# A nanobody against an HK97 gp10 family phage protein

The starting design is a 118-residue nanobody set against a mostly helical surface of an HK97 gp10 family phage protein, or possibly one domain of it. All structures and outcomes here are computed predictions, not laboratory measurements.

Target sequence: MAKKGWTFRPTEFMHQVEEDLVEMQKEMVLYALTRVIFESPVDSGAYRANNRISVGSPDYSSDPSAGNPNIPKGAMDQETYNREAQKIVALGPYSVAYVQNNIIYGTAIEHGHSGQAAQGVYGIVSNDLRQRYGS

Starting nanobody, numbered sequentially rather than by an antibody scheme: EVQLQESGGGLVQAGGSLRLSCAASGSILSKNPVGWYRQAPGKQREVVAVIYRGGSTDYVDSVKGRFTISRDNAKNTVYLQMNSLKPEDTAVYYCNVFSLKTGRQTEWGKGTLVTVSS

Structure prediction before any mutation:
Amino acid sequence: MAKKGWTFRPTEFMHQVEEDLVEMQKEMVLYALTRVIFESPVDSGAYRANNRISVGSPDYSSDPSAGNPNIPKGAMDQETYNREAQKIVALGPYSVAYVQNNIIYGTAIEHGHSGQAAQGVYGIVSNDLRQRYGS
Amino acid sequence: EVQLQESGGGLVQAGGSLRLSCAASGSILSKNPVGWYRQAPGKQREVVAVIYRGGSTDYVDSVKGRFTISRDNAKNTVYLQMNSLKPEDTAVYYCNVFSLKTGRQTEWGKGTLVTVSS
């Protein structure tokens, strides 16, 4: 089973700015979601539609029948984005957020076995997150 | 509750440029992610660019390298600079805010029409 995702945590030294950290974490999670949607390869659209946000515990579910093949790669899957993005309201200052995809061929996609995503999806997005929000 | 005003649309020849503006009252544009969207006749509204609170940006593939989203916090305005315009960019363009507090987008405005002639 090919599963990809991240965990987002607040910094230990930023207690005085907890509200700003929560907003930064929410924004990082939304950015990660947007990026994995854009980078997802599209045949049926199922892989793209299975990018998920969860708060507090991982979401290992998948729906192989989901997806809209009429939305091309690099465009937004708005239904998926809207469904997942609203979950950020559950984030608090010490919450853990997960961004993951549990579709069974995710490992093959991550190792470049799709021409539309020759360099993978979650690996590329992890580098983008580090450049934009990390050190 | 919050009104966003899009402006800057018009008729332009292919290869030309336009700059769209999105203005709002208050600090909603500086405190939340802001997106530019477009809707061609008979098609769904689609995002084209997003700017995040920290200044990070993202673009759909069809506009990368041609469009630039930016924010001027002093003017409480978000811009979309559109260069190398193509006829397929013809659409009504909207800005919209994703509220980090509610997890939902704000209400849509009237938009601004961009027409690109060949």
């Amino acid at each position: 089973m090919a599963k990809k995702g991240w965990t987002f945590r607040p910094t230990e030294f930023m207690h005085q700015v907890e509200e700003d950290l929560v907003e930064m974490q929410k924004e990082m999670v939304l950015y990660a979601l947007t990026r994995v949607i854009f980078e997802s390869p599209v045949d049926s659209g199922a892989y793209r539609a299975n990018n998920r946000i969860s708060v507090g515990s991982p979401d290992y579910s998948s729906d192989p029948s989901a997806g809209n093949p009429n939305i091309p790669k690099g465009a937004m899957d708005q239904e998926t984005y809207n469904r997942e993005a609203q979950k950020i309201v559950a984030l608090g200052p010490y919450s853990v957020a997960y961004v993951q995809n549990n579709i069974i061929y995710g490992t093959a996609i991550e190792h470049g076995h799709s021409g539309q995503a020759a360099q993978g999806v979650y690996g590329i997005v992890s580098n983008d997150l580090r450049q934009r929000y990390g050190s | 509750e919050v009104q966003l005003q899009e402006s800057g649309g018009g008729l332009v020849q292919a290869g030309g440029s336009l700059r769209l503006s999105c203005a709002a009252s208050g600090s909603i544009l500086s405190k939340n992610p802001v997106g530019w969207y477009r809707q061609a006749p008979g098609k769904q509204r689609e995002v084209v660019a997003v700017i995040y609170r920290g200044g990070s940006t993202d673009y759909v593939d069809s506009v990368k390298g041609r469009f630039t989203i930016s924010r001027d916090n002093a003017k409480n305005t978000v811009y979309l600079q559109m260069n190398s315009l193509k006829p397929e960019d013809t659409a009504v363009y909207y800005c919209n805010v994703f509220s980090l507090k509610t997890g939902r987008q704000t209400e849509w405005g009237k938009g601004t029409l961009v027409t690109v002639s060949s």

The binder's CDR2 lies along the target helix running from Glu23 to Phe38 and also reaches target Arg132. CDR3 meets that helix and another bearing target Ala85 and Ile88. In the binder's framework, Val47 rests on target Met76, Val60 on target Phe38, and Asp61 hydrogen-bonds backbone to backbone with target Gly74.

Each trial mutates the parent, meaning the best design so far, and is compared with it.

## Trial 1: R53H + F98L

Binder Arg53 forms a salt bridge with target Glu23 and a backbone hydrogen bond to Glu27. Binder Phe98 sits against target Leu30, Tyr81, Ala85 and Ile88. Predicted affinity is lower, and the parent stays. The variant cannot be placed reliably. Histidine is shorter than arginine and mostly neutral, while leucine offers less surface than phenylalanine, so either could be responsible.

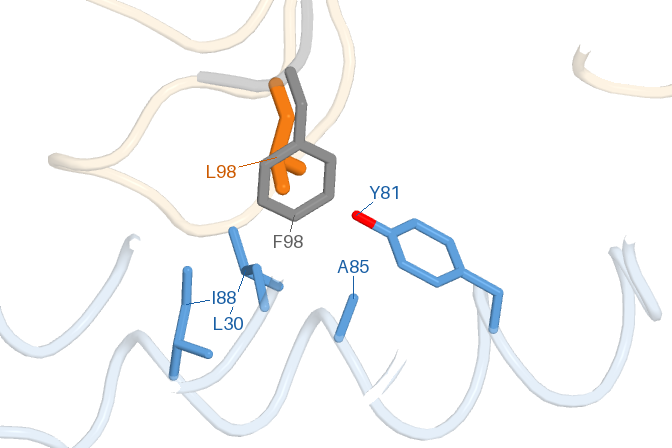
F98L near target Leu30, Tyr81, Ala85 and Ile88, with the old side chain gray, the new one orange and target residues blue. Throughout, dashed lines are the polar contacts of just the one model drawn; the text counts only contacts that most of the models share.

## Trial 2: Y52E + L100N

Binder Tyr52 lies against target Glu27 and Tyr31 and hydrogen-bonds to Thr34. Binder Leu100 contacts target Lys26 and makes a backbone hydrogen bond with it. The modelled interaction gets much weaker, and no dependable pose emerges. Both mutations remove nonpolar surface, and the new glutamate may also repel target Glu27.

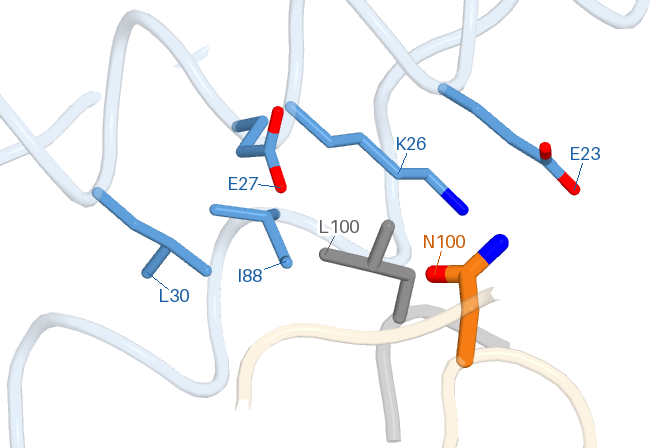
L100N overlaid on the parent's pose, near target Lys26, Glu27 and Leu30.

## Trial 3: R53N + Q105T

Binder Arg53 pairs with target Glu23, whereas binder Gln105 only grazes target Gln78 and Asn82. The variant is far inferior by the score, and its placement is uncertain. Losing the salt bridge is the likelier cause, since asparagine is short and uncharged.

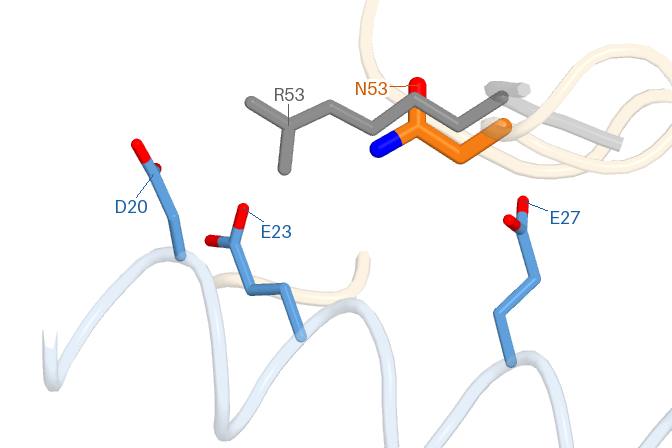
R53N overlaid on the parent's pose, near target Asp20, Glu23 and Glu27.

## Trial 4: Y52F + S56V

Binder Tyr52 hydrogen-bonds to target Thr34 while contacting Glu27 and Tyr31, and binder Ser56 touches target Arg132. The modelled interaction gets stronger, and both mutations are carried forward.

Phe52 gives up the hydrogen bond but adds target Leu30 to its contacts. Val56 rests on target Tyr31, which binder Asp58 no longer touches. More nonpolar contact around this helix plausibly explains the gain, though the credit cannot be divided.

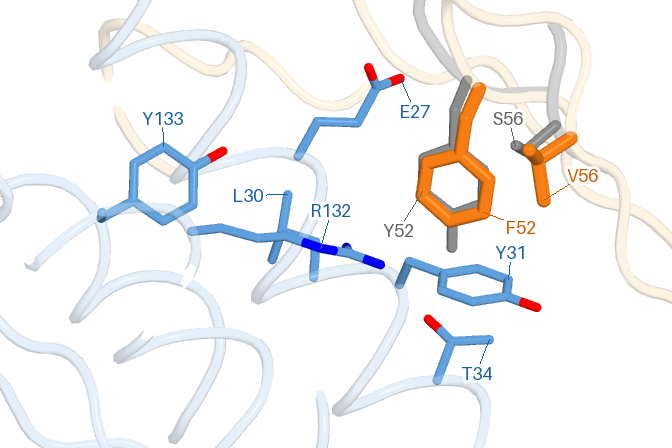
Y52F + S56V with target Glu27, Leu30, Tyr31, Thr34, Arg132 and Tyr133.

## Trial 5: G54S + L100Y

In this parent, binder Gly54 just brushes target Glu27. Binder Leu100 contacts target Glu23, Lys26 and Glu27, with its backbone hydrogen bond to Lys26. The pair is expected to enhance affinity, and this variant becomes the parent.

Ser54 hydrogen-bonds to target Glu27 through both backbone and side chain, although binder Arg53 loses its own bond there in this model. Tyr100 keeps the Lys26 bond and extends to target Leu30 and Ile88. A hydroxyl suits a carboxylate and a ring covers nonpolar surface, so either might help.

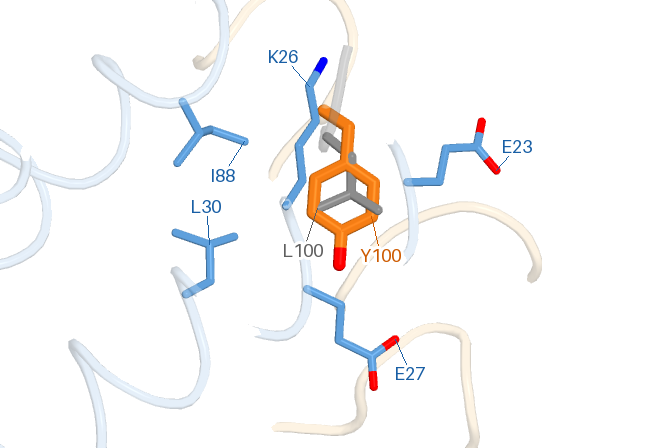
L100Y among target Glu23, Lys26, Glu27, Leu30 and Ile88.

## Trial 6: F98Q + Y100K

Binder Phe98 and Tyr100 both contact target Leu30 and Ile88, with Phe98 also on Ala85 and Tyr100 on Lys26 and Glu27. Predicted affinity is much lower, with no trustworthy pose. Polar side chains probably suit this hydrophobic patch poorly, and the new lysine may repel target Lys26.

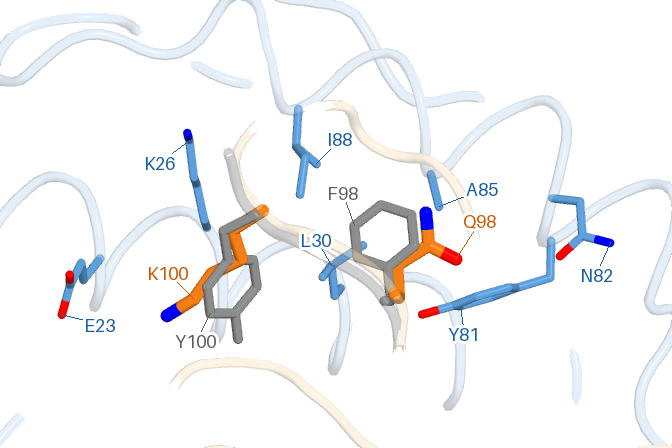
F98Q + Y100K near target Lys26, Leu30, Ala85 and Ile88.

## Trial 7: V56L + Q105S

Binder Val56 now sits against target Tyr31 and Tyr133, and binder Gln105 skims target Gln78 and Asn82. The modelled interaction is essentially unchanged, so the parent is kept. Leu56 adds target Arg132, while Ser105 finds no lasting partner. Position 56 apparently has room for a larger aliphatic group.

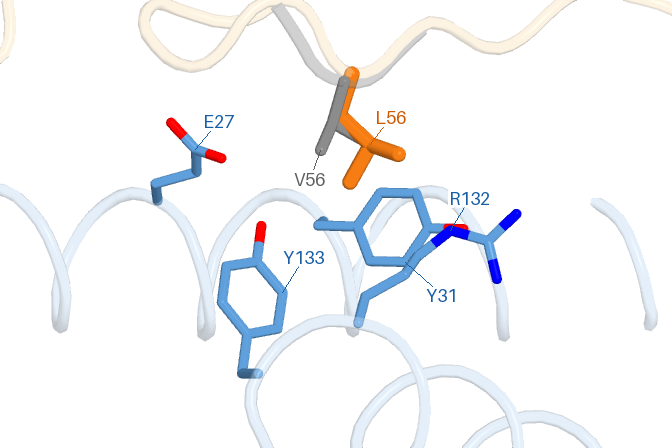
V56L beside target Tyr31, Arg132 and Tyr133.

## Trial 8: Y100L + Q105D

Binder Tyr100 spans target Lys26, Glu27, Leu30 and Ile88, while binder Gln105 remains at the rim. The variant is about level by the score and is not adopted. Leu100 retains only target Lys26, including the backbone bond, and Asp105 makes no persistent contact. The ring's extra reach therefore seems dispensable, hinting that Ser54 mattered more in trial 5.

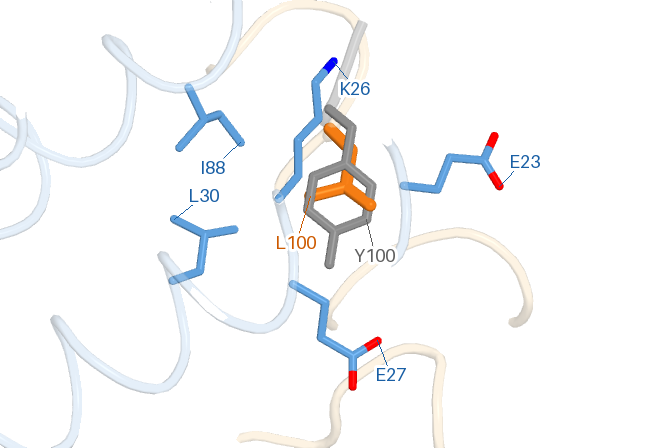
Y100L near target Lys26, Glu27, Leu30 and Ile88.

## Trial 9: Y100D + Q105N

The same residues change: binder Tyr100, hydrogen-bonded to target Lys26 and reaching Ile88, and binder Gln105, lightly touching target Gln78 and Asn82. Predicted affinity is higher, and both mutations enter the parent.

Asp100 keeps the Lys26 contact and backbone bond, Asn105 grazes target Asn82, and binder Val56 gains target Arg132. A negative charge near Lys26 may help, but no salt bridge appears, and the contacts do not clearly explain the gain.

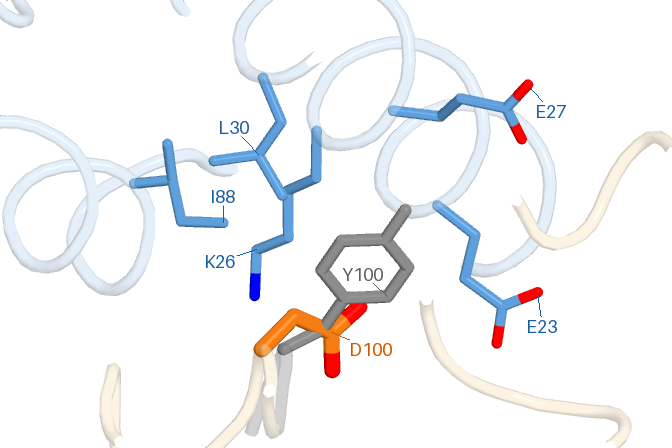
Y100D with target Glu23, Lys26, Glu27, Leu30 and Ile88.

## Trial 10: F52K + N105G

Binder Phe52 lies across target Glu27, Leu30 and Tyr31, and binder Asn105 hardly reaches target Asn82. These mutations are expected to reduce affinity sharply, and the binding mode is unresolved. A flexible, charged lysine is probably a poor substitute for the ring, even with Glu27 nearby.

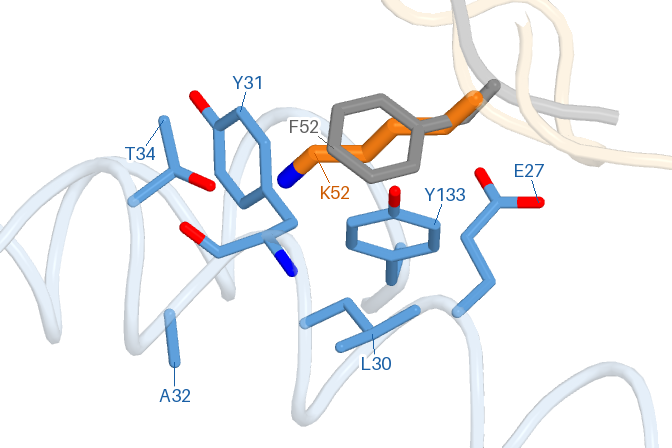
F52K overlaid on the parent's pose, near target Glu27, Leu30 and Tyr31.

## Trial 11: D100E + K101V

Binder Asp100 makes the backbone bond to target Lys26, and binder Lys101 brushes target Val89. The modelled interaction gets far weaker. The nanobody adopts a different pose, where Glu100 hydrogen-bonds to target Thr34 and contacts Tyr81, and Val101 has no stable partner. Keeping the negative charge is not enough here, but which mutation drives the shift is unclear.

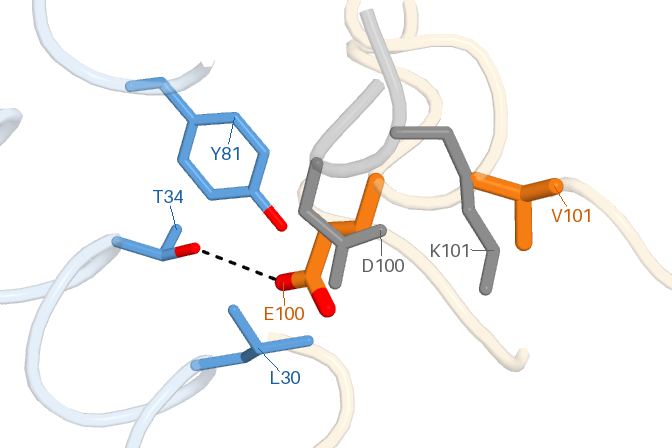
D100E + K101V, with the parent overlaid on the new pose, near target Leu30, Thr34 and Tyr81.

## Trial 12: F52L + R53K

Binder Phe52 covers target Glu27, Leu30 and Tyr31. Binder Arg53 pairs with target Glu23 and again has its backbone bond to Glu27. By the score, the variant is greatly inferior, and it lacks a credible pose. Hydrophobicity and charge are both conserved, suggesting that the ring's shape, arginine's branched tip, or both matter.

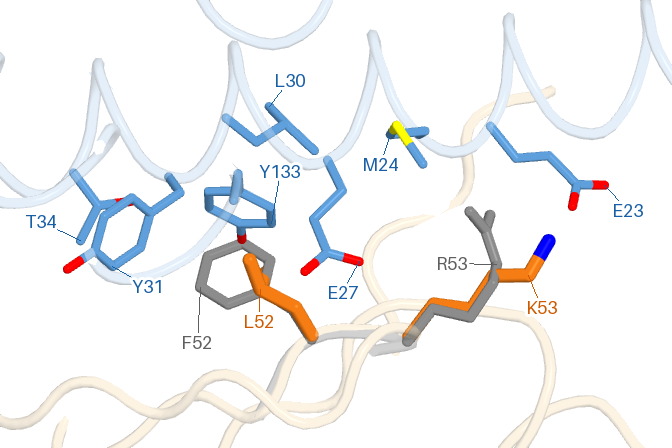
F52L + R53K overlaid on the parent's pose, near target Glu23, Glu27, Leu30 and Tyr31.

## Trial 13: R53N + G103Q

Binder Arg53 supplies the salt bridge to target Glu23, and binder Gly103 passes close to target Gln86 and Val89. Predicted affinity is far lower, without a reliable placement. R53N has now fared badly with two different companions, which points toward the lost arginine, although replacing glycine could also strain CDR3.

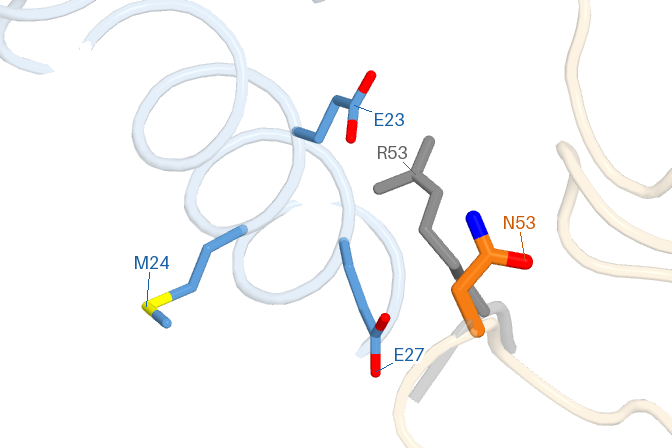
R53N overlaid on the parent's pose, near target Glu23, Met24 and Glu27.

## Trial 14: D58K + R104H

Binder Asp58 forms a salt bridge with target Arg35 and touches Phe38, while binder Arg104 has no regular partner. A large reduction in affinity is expected, and the pose is uncertain. The charge reversal is the likely cause, putting lysine by target Arg35, which already has binder Lys64 nearby.

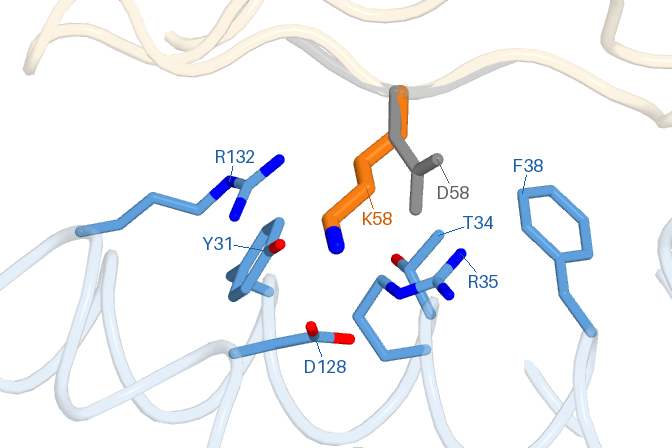
D58K overlaid on the parent's pose, near target Tyr31, Arg35, Phe38 and Arg132.

## Trial 15: F52L + T57D

Binder Phe52 rests on target Glu27, Leu30 and Tyr31, and binder Thr57 has only a glancing contact with target Tyr31. The modelled interaction becomes much weaker, leaving no convincing pose. This second setback involving F52L suggests a need for the aromatic ring, though the added aspartate may contribute.

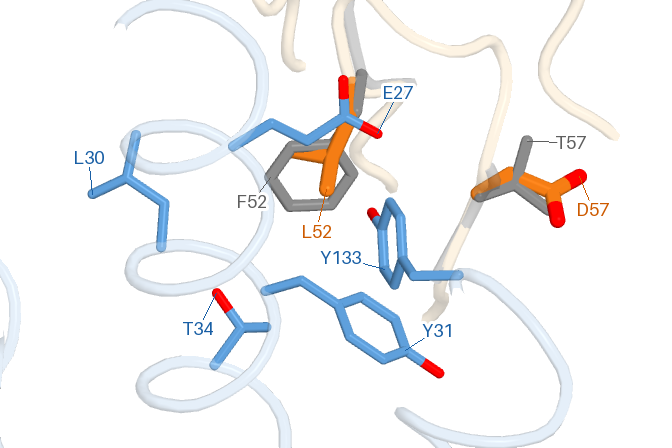
F52L + T57D overlaid on the parent's pose, near target Glu27, Leu30 and Tyr31.

## Trial 16: D100P + G103S

Binder Asp100 holds the backbone bond to target Lys26, and binder Gly103 skirts target Gln86 and Val89. Predicted affinity drops steeply, and the variant cannot be positioned with confidence. Proline restricts the backbone and serine removes glycine's flexibility, so either could distort CDR3.

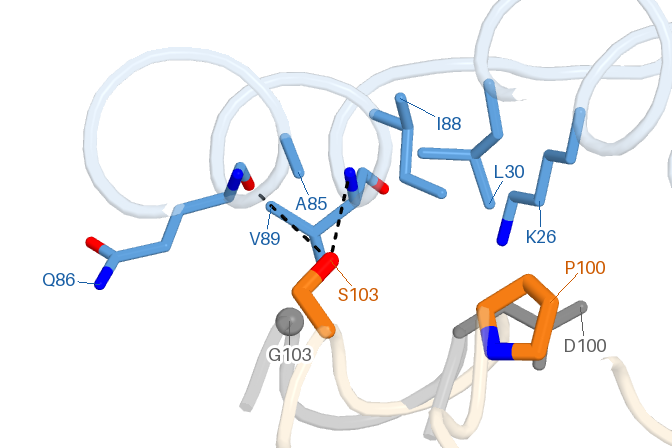
D100P + G103S near target Lys26, Gln86, Ile88 and Val89.

## The resulting design and what the target wants

The best design overall comes from trial 9 and carries Y52F + G54S + S56V + L100D + Q105N. It is far superior to the start by the score, and its predicted interface is moderately confident.

Final nanobody: EVQLQESGGGLVQAGGSLRLSCAASGSILSKNPVGWYRQAPGKQREVVAVIFRSGVTDYVDSVKGRFTISRDNAKNTVYLQMNSLKPEDTAVYYCNVFSDKTGRNTEWGKGTLVTVSS

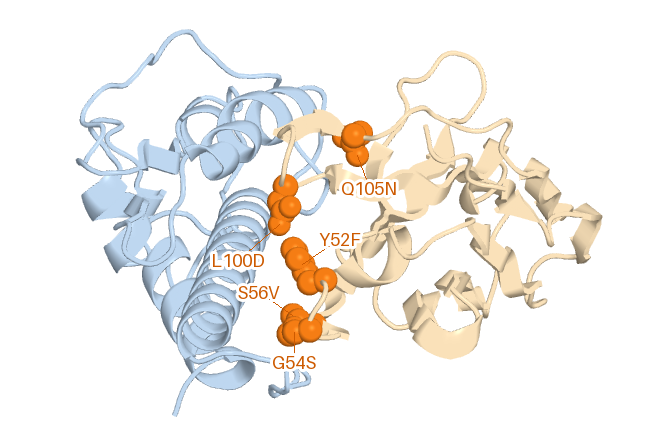
The final complex, with the target pale blue, the binder pale orange and side chains differing from the start as orange spheres.

Because mutations came in pairs, preferences at single positions are inferences. The predictions favor a nonpolar center: phenylalanine at binder position 52 over target Leu30 and Tyr31, phenylalanine at 98 against target Leu30, Ala85 and Ile88, and valine or leucine at 56 beside target Tyr31 and Tyr133.

Around it, they favor matched polar partners: binder Arg53 for target Glu23, binder Ser54 for target Glu27, and binder Asp58 for target Arg35. Binder position 100 keeps its backbone bond to target Lys26 with leucine, tyrosine or aspartate, the last appearing in the best design. Position 105 seems peripheral. The framework contacts of binder Val47, Val60 and Asp61 persist but remain untested.

The predictions argue against losing the rings at binder positions 52 and 98, replacing Arg53 even with lysine, or putting a positive charge at 58. More tentatively, they discourage proline, lysine, glutamate or asparagine at 100, and replacing Gly103.